The target is a nucleotidyltransferase domain-containing protein, possibly just one domain of it, and the binder is a 114-residue nanobody. The site is a largely nonpolar helical face bordered by loops that carry acidic residues. All structures and binding outcomes described here are computed, and none has been measured.

Target sequence: MSIKESYGRNRAIRRFVKKAKELLSDELIDILIYGSVVRGEAKPESDIDVIVIVNREEFESQMKLASLAFDVLMDTGEYISVQAVKLEDFNRDTIFMRNVREEAIHVV

Starting nanobody: QVQLVESGGGLVQAGGSLRLSCAASGSTSNIKAMGWYRQAPGKQRELVAAIDKDGFILYADSVKGRFTLSRDNAKNTVYLQMNSLKPEDTAVYYCNVFHRRQYWGQGTQVTVSS

Residues are numbered sequentially along each chain, not by an antibody scheme. The target's helical face presents Met63, Ala66, Ser67, Phe70, Asp71, Leu73 and Met74, while the loops contribute Pro44 to Asp47 and Gly77 to Tyr79. In the starting complex, the nanobody's CDR2 and framework Leu47 cover target Phe70, with CDR2 also reaching Tyr79 and Asp47. CDR1 and CDR3 meet Leu73, Gly77 and Glu45. Every substitution is made in the nanobody, on the best design so far, and is judged against that design.

Leu58Arg, in CDR2, makes the modelled interaction stronger. The leucine touches only target Phe70. Arginine keeps that contact, hydrogen-bonds to the side chain and backbone of Ser67, and forms a salt bridge with Asp71, while nanobody Phe56 also gains contact with Phe70. A long side chain with a charged tip seems to suit an aromatic ring flanked by polar groups. Arg58 is carried forward.

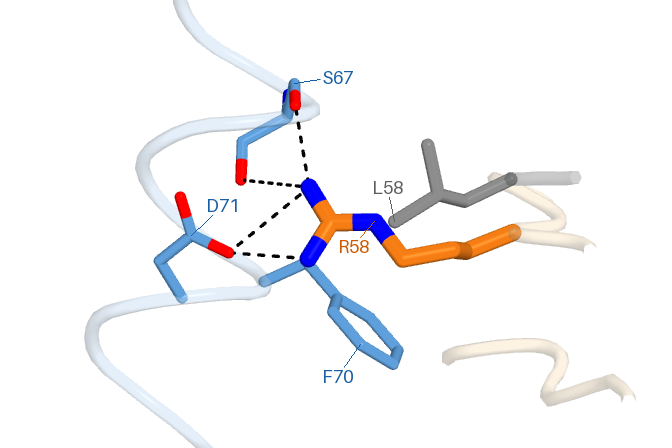
Leu58Arg is shown with the old side chain in gray, the new one in orange, and target Ser67, Phe70 and Asp71 in blue. Here and below, any dashes link polar atoms that lie close in one sampled model; some don't hold up in repeat predictions, and the text doesn't count them.

Arg58Tyr is a poorer predicted binder. Tyrosine lies against target Ala66, Ser67 and Phe70 and hydrogen-bonds to the Ala66 backbone, but gives up the bonds to Ser67 and Asp71. Nanobody Phe56 trades Ser67 and Phe70 for Met63. The new contacts apparently fall short of the old, and Arg58 stays.

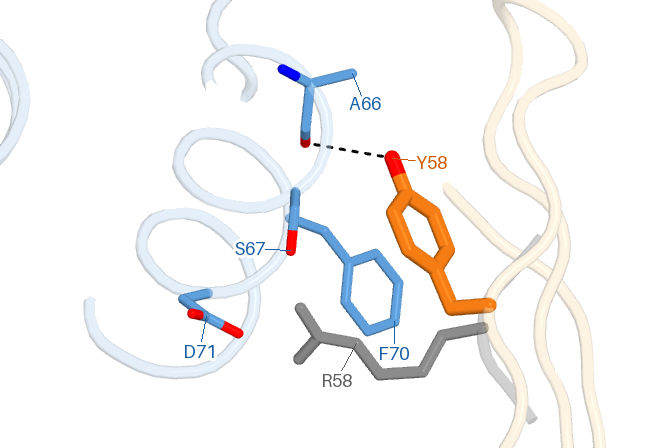
Arg58Tyr is shown with target Ala66, Ser67, Phe70 and Asp71.

Phe98Lys, in CDR3, is predicted to be harmful. The phenyl ring covers target Leu73, Met74 and Gly77, whereas lysine reaches only Met74. Although nanobody Asp52 picks up Phe70, a thin, charged side chain is probably a poor cover for this nonpolar patch. Phe98 is retained.

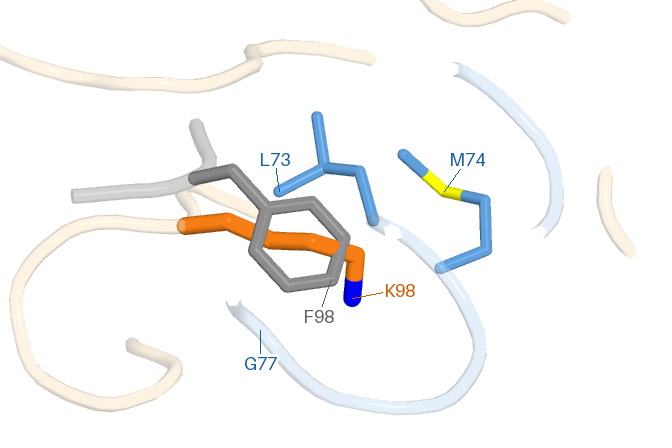
Phe98Lys appears beside target Leu73, Met74 and Gly77.

Lys32Arg, in CDR1, leaves the modelled interaction about the same. Both residues rest against target Leu73 and Tyr79 and hydrogen-bond to the Gly77 backbone. Arginine adds a bond to the Glu45 backbone without evident benefit, so the lysine remains.

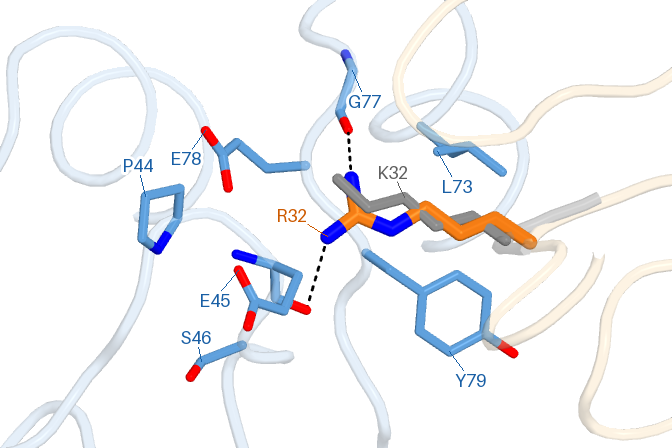
Lys32Arg is drawn with nearby target residues, including Glu45, Leu73, Gly77 and Tyr79.

With Asp52Asn, in CDR2, the modelled interaction gets weaker. Asparagine keeps the contact with target Tyr79 and adds Phe70, but nanobody Asp54 no longer lies against Tyr79, and Phe56 loses Ala66. These neighbouring losses may outweigh the gain, and the mutant is set aside.

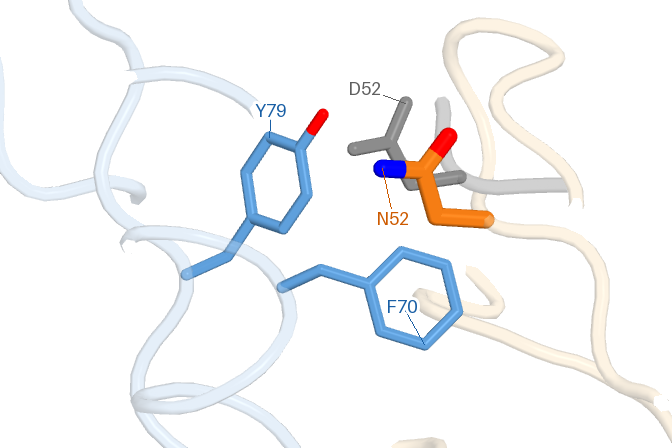
Asp52Asn is shown with target Phe70 and Tyr79.

Asp54Asn, also in CDR2, is predicted to be harmless. Asparagine preserves the hydrogen bond to target Tyr79, though it loses the close packing against that residue. The negative charge seems dispensable here, but removing it brings no gain, and Asp54 is kept.

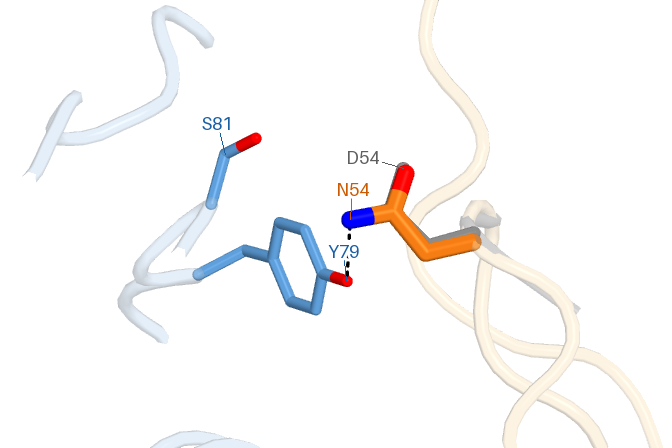
Asp54Asn appears with target Tyr79 and Ser81.

Arg100Ile, in CDR3, makes little difference to predicted binding. Arg100 forms a salt bridge with target Glu45 in the starting model, but in the best design so far it simply touches Pro44. Isoleucine touches both residues, while nanobody Arg58 loses its bond to the Ser67 backbone. The charge at position 100 appears to contribute little, and the substitution is not adopted.

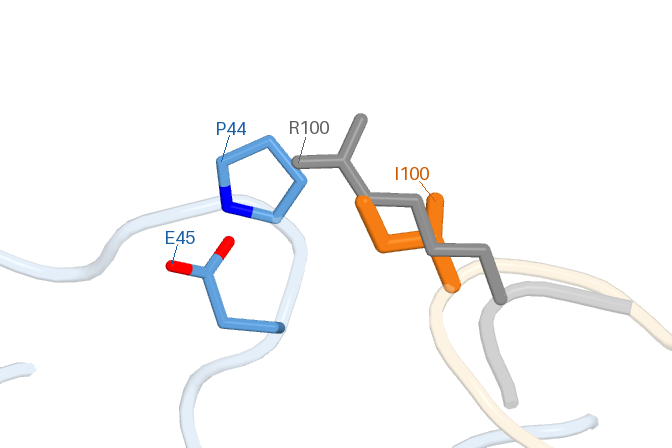
Arg100Ile is drawn beside target Pro44 and Glu45.

Arg58Phe is about as good a predicted binder as the best design so far. The ring lies across target Ala66, Ser67 and Phe70 without any of arginine's polar bonds, and nanobody Phe56 exchanges Ser67 and Phe70 for Gln62 and Met63. Broad nonpolar contact can apparently stand in for the salt bridge and hydrogen bonds, although the contacts do not explain why tyrosine fares worse. Arg58 is retained.

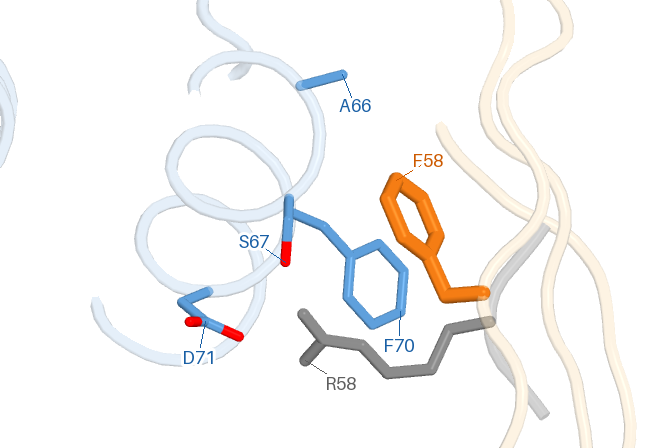
Arg58Phe is shown with target Ala66, Ser67, Phe70 and Asp71.

Lys32Val weakens the modelled interaction. Valine still touches target Leu73 and Tyr79, but its short hydrocarbon side chain cannot hydrogen-bond to the Gly77 backbone. Lysine and arginine both make that bond, which suggests that this position needs length and a donor at the tip. Lys32 stays.

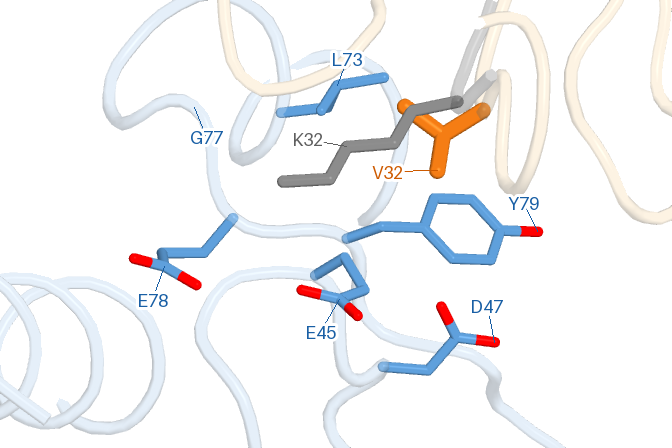
Lys32Val appears among target residues that include Leu73, Gly77 and Tyr79.

Phe56Tyr, in CDR2, is predicted to be helpful. The ring keeps its contacts with target Ala66, Ser67 and Phe70, and tyrosine adds a hydrogen bond to Ser67. The likely advantage is a polar link gained at no cost in packing. Tyr56 joins Arg58 in the best design so far.

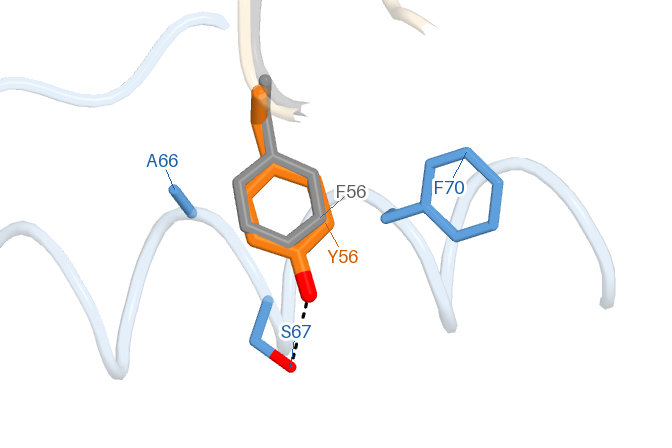
Phe56Tyr is shown against target Ala66, Ser67 and Phe70.

Asp52Ile gives a better predicted binder. Aspartate touches only target Tyr79, while isoleucine contacts both Tyr79 and Phe70. Asparagine reaches the same rings without benefit, so the gain plausibly comes from placing a nonpolar side chain between them. Elsewhere, nanobody Asn30 gains a hydrogen bond to Asp47 and Arg100 comes against Glu45. Nanobody Asp54 loses its packing and a hydrogen bond with Tyr79 but keeps its backbone bond. Ile52 is carried forward.

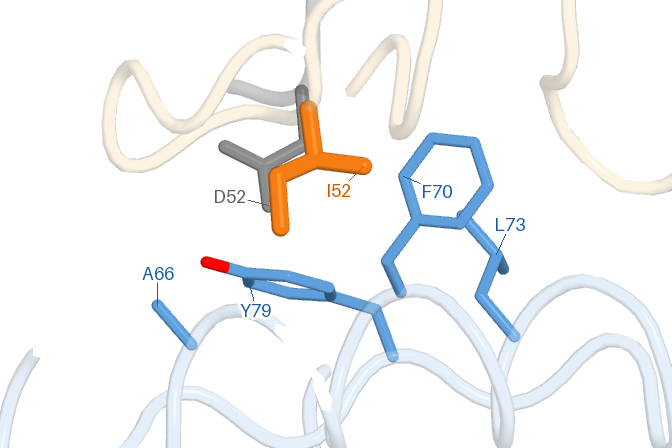
Asp52Ile is drawn with target Ala66, Phe70, Leu73 and Tyr79.

Arg100Leu is predicted to be neutral. Leucine touches target Pro44 and Glu45, just as arginine now does. Together with the isoleucine mutant, this suggests a tolerant position, and Arg100 is left in place.

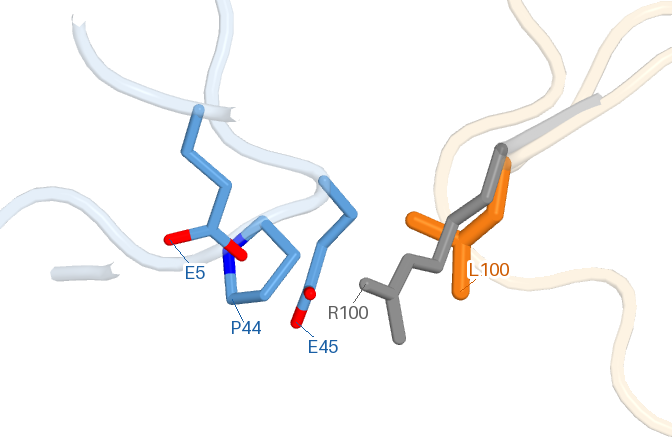
Arg100Leu appears with target Glu5, Pro44 and Glu45.

With Tyr56Thr, the modelled interaction gets much weaker. Threonine keeps only target Phe70, losing Ala66 and both the packing and the hydrogen bond with Ser67. Nanobody Lys32 gains Glu45, but Leu47 loses Phe70, Ile52 loses Tyr79, and the backbone bond from Asp54 to Tyr79 disappears. The large ring probably helps seat the whole of CDR2, and Tyr56 is retained.

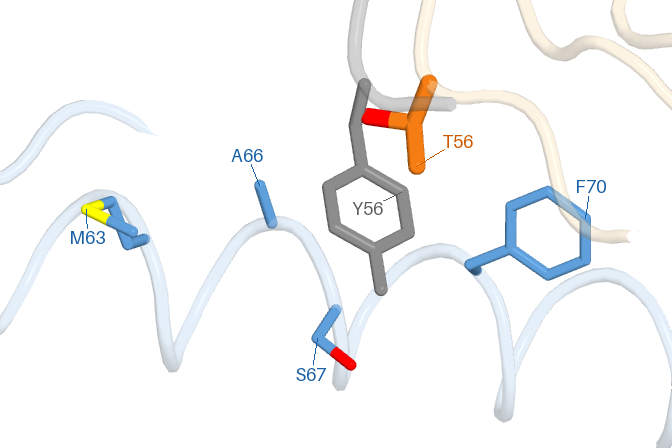
Tyr56Thr is shown with target Met63, Ala66, Ser67 and Phe70.

Asp54Asn, now in the presence of Ile52 and Tyr56, leaves predicted binding essentially unchanged. The backbone hydrogen bond to target Tyr79 persists, and asparagine adds contact with Ala66. Nanobody Ile52 gains Ala69, while Leu47 loses Phe70 and Arg58 loses its bond to the Ser67 backbone. These changes seem to balance, and Asp54 stays.

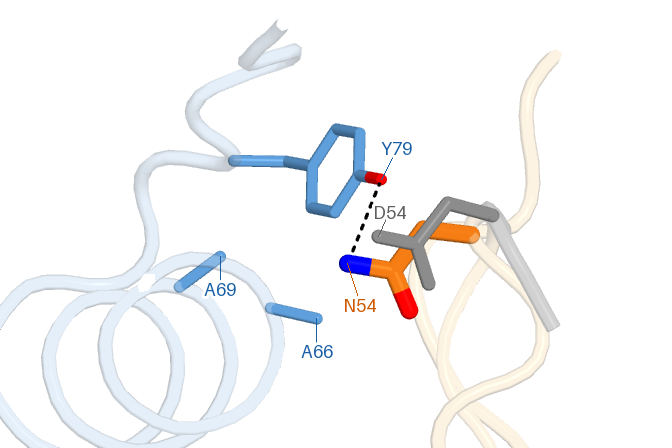
Asp54Asn is drawn with target Ala66, Ala69 and Tyr79.

Ala33Ser, in CDR1, is predicted to be harmless. Either residue only grazes target Leu73 and Met74, so the added hydroxyl presumably has little to gain or disturb. The alanine is kept.

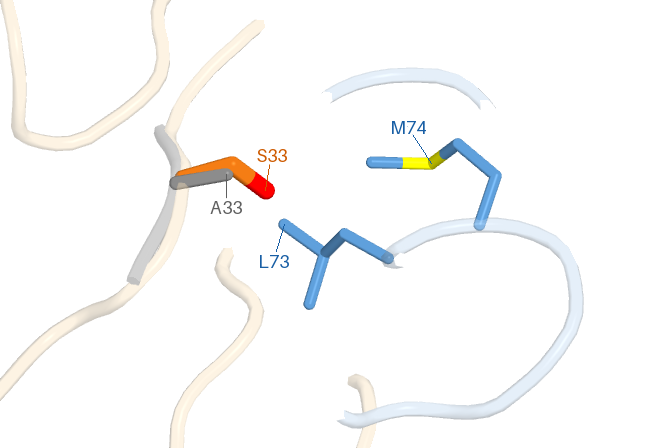
Ala33Ser appears near target Leu73 and Met74.

Arg58Ser is a far poorer predicted binder. Serine still touches target Phe70 but loses the hydrogen bonds to Ser67 and the salt bridge with Asp71. Unlike phenylalanine, it offers no broad surface in exchange, which probably explains the size of the loss. Arg58 remains.

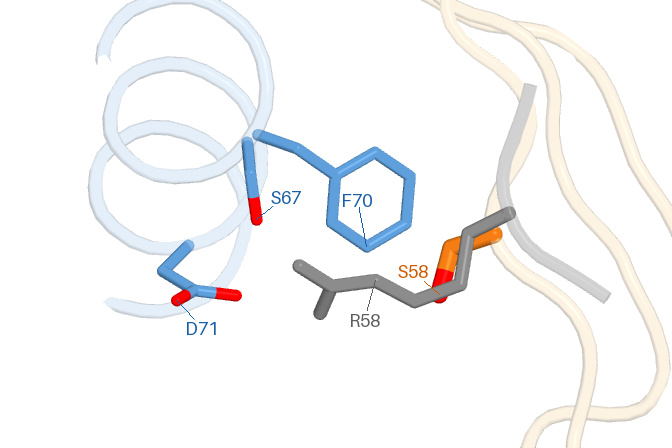
Arg58Ser is shown with target Ser67, Phe70 and Asp71.

The best design overall is Asp52Ile/Phe56Tyr/Leu58Arg, with all three substitutions in CDR2. It is a far better predicted binder than the starting nanobody, and its interface is modelled with confidence.

Final nanobody: QVQLVESGGGLVQAGGSLRLSCAASGSTSNIKAMGWYRQAPGKQRELVAAIIKDGYIRYADSVKGRFTLSRDNAKNTVYLQMNSLKPEDTAVYYCNVFHRRQYWGQGTQVTVSS

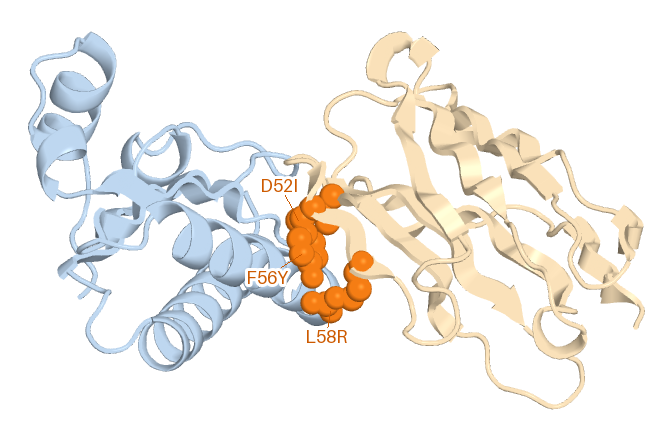
The whole final complex is shown with the target in pale blue, the nanobody in pale orange, and the side chains that differ from the start as orange spheres.

For this target, the predictions favor a binder that surrounds Phe70 with nonpolar surface and bonds to the polar groups beside it. In the nanobody, that means a hydrophobic residue such as isoleucine at position 52, between target Phe70 and Tyr79, and an aromatic ring at 56, preferably tyrosine, which also bonds to Ser67. Position 58 does well with arginine reaching Ser67 and Asp71, and phenylalanine is comparable in the one background tried. The predictions also favor phenylalanine at 98, over target Leu73 and Met74, and lysine or arginine at 32, reaching the Gly77 backbone. Nanobody Asn30, Leu47, Ala50 and Lys53 make contacts but are untested, while positions 33, 54 and 100 tolerate the substitutions tried. The changes to avoid, by these predictions, are small side chains at 32, 56 or 58, tyrosine at 58, asparagine at 52 and lysine at 98.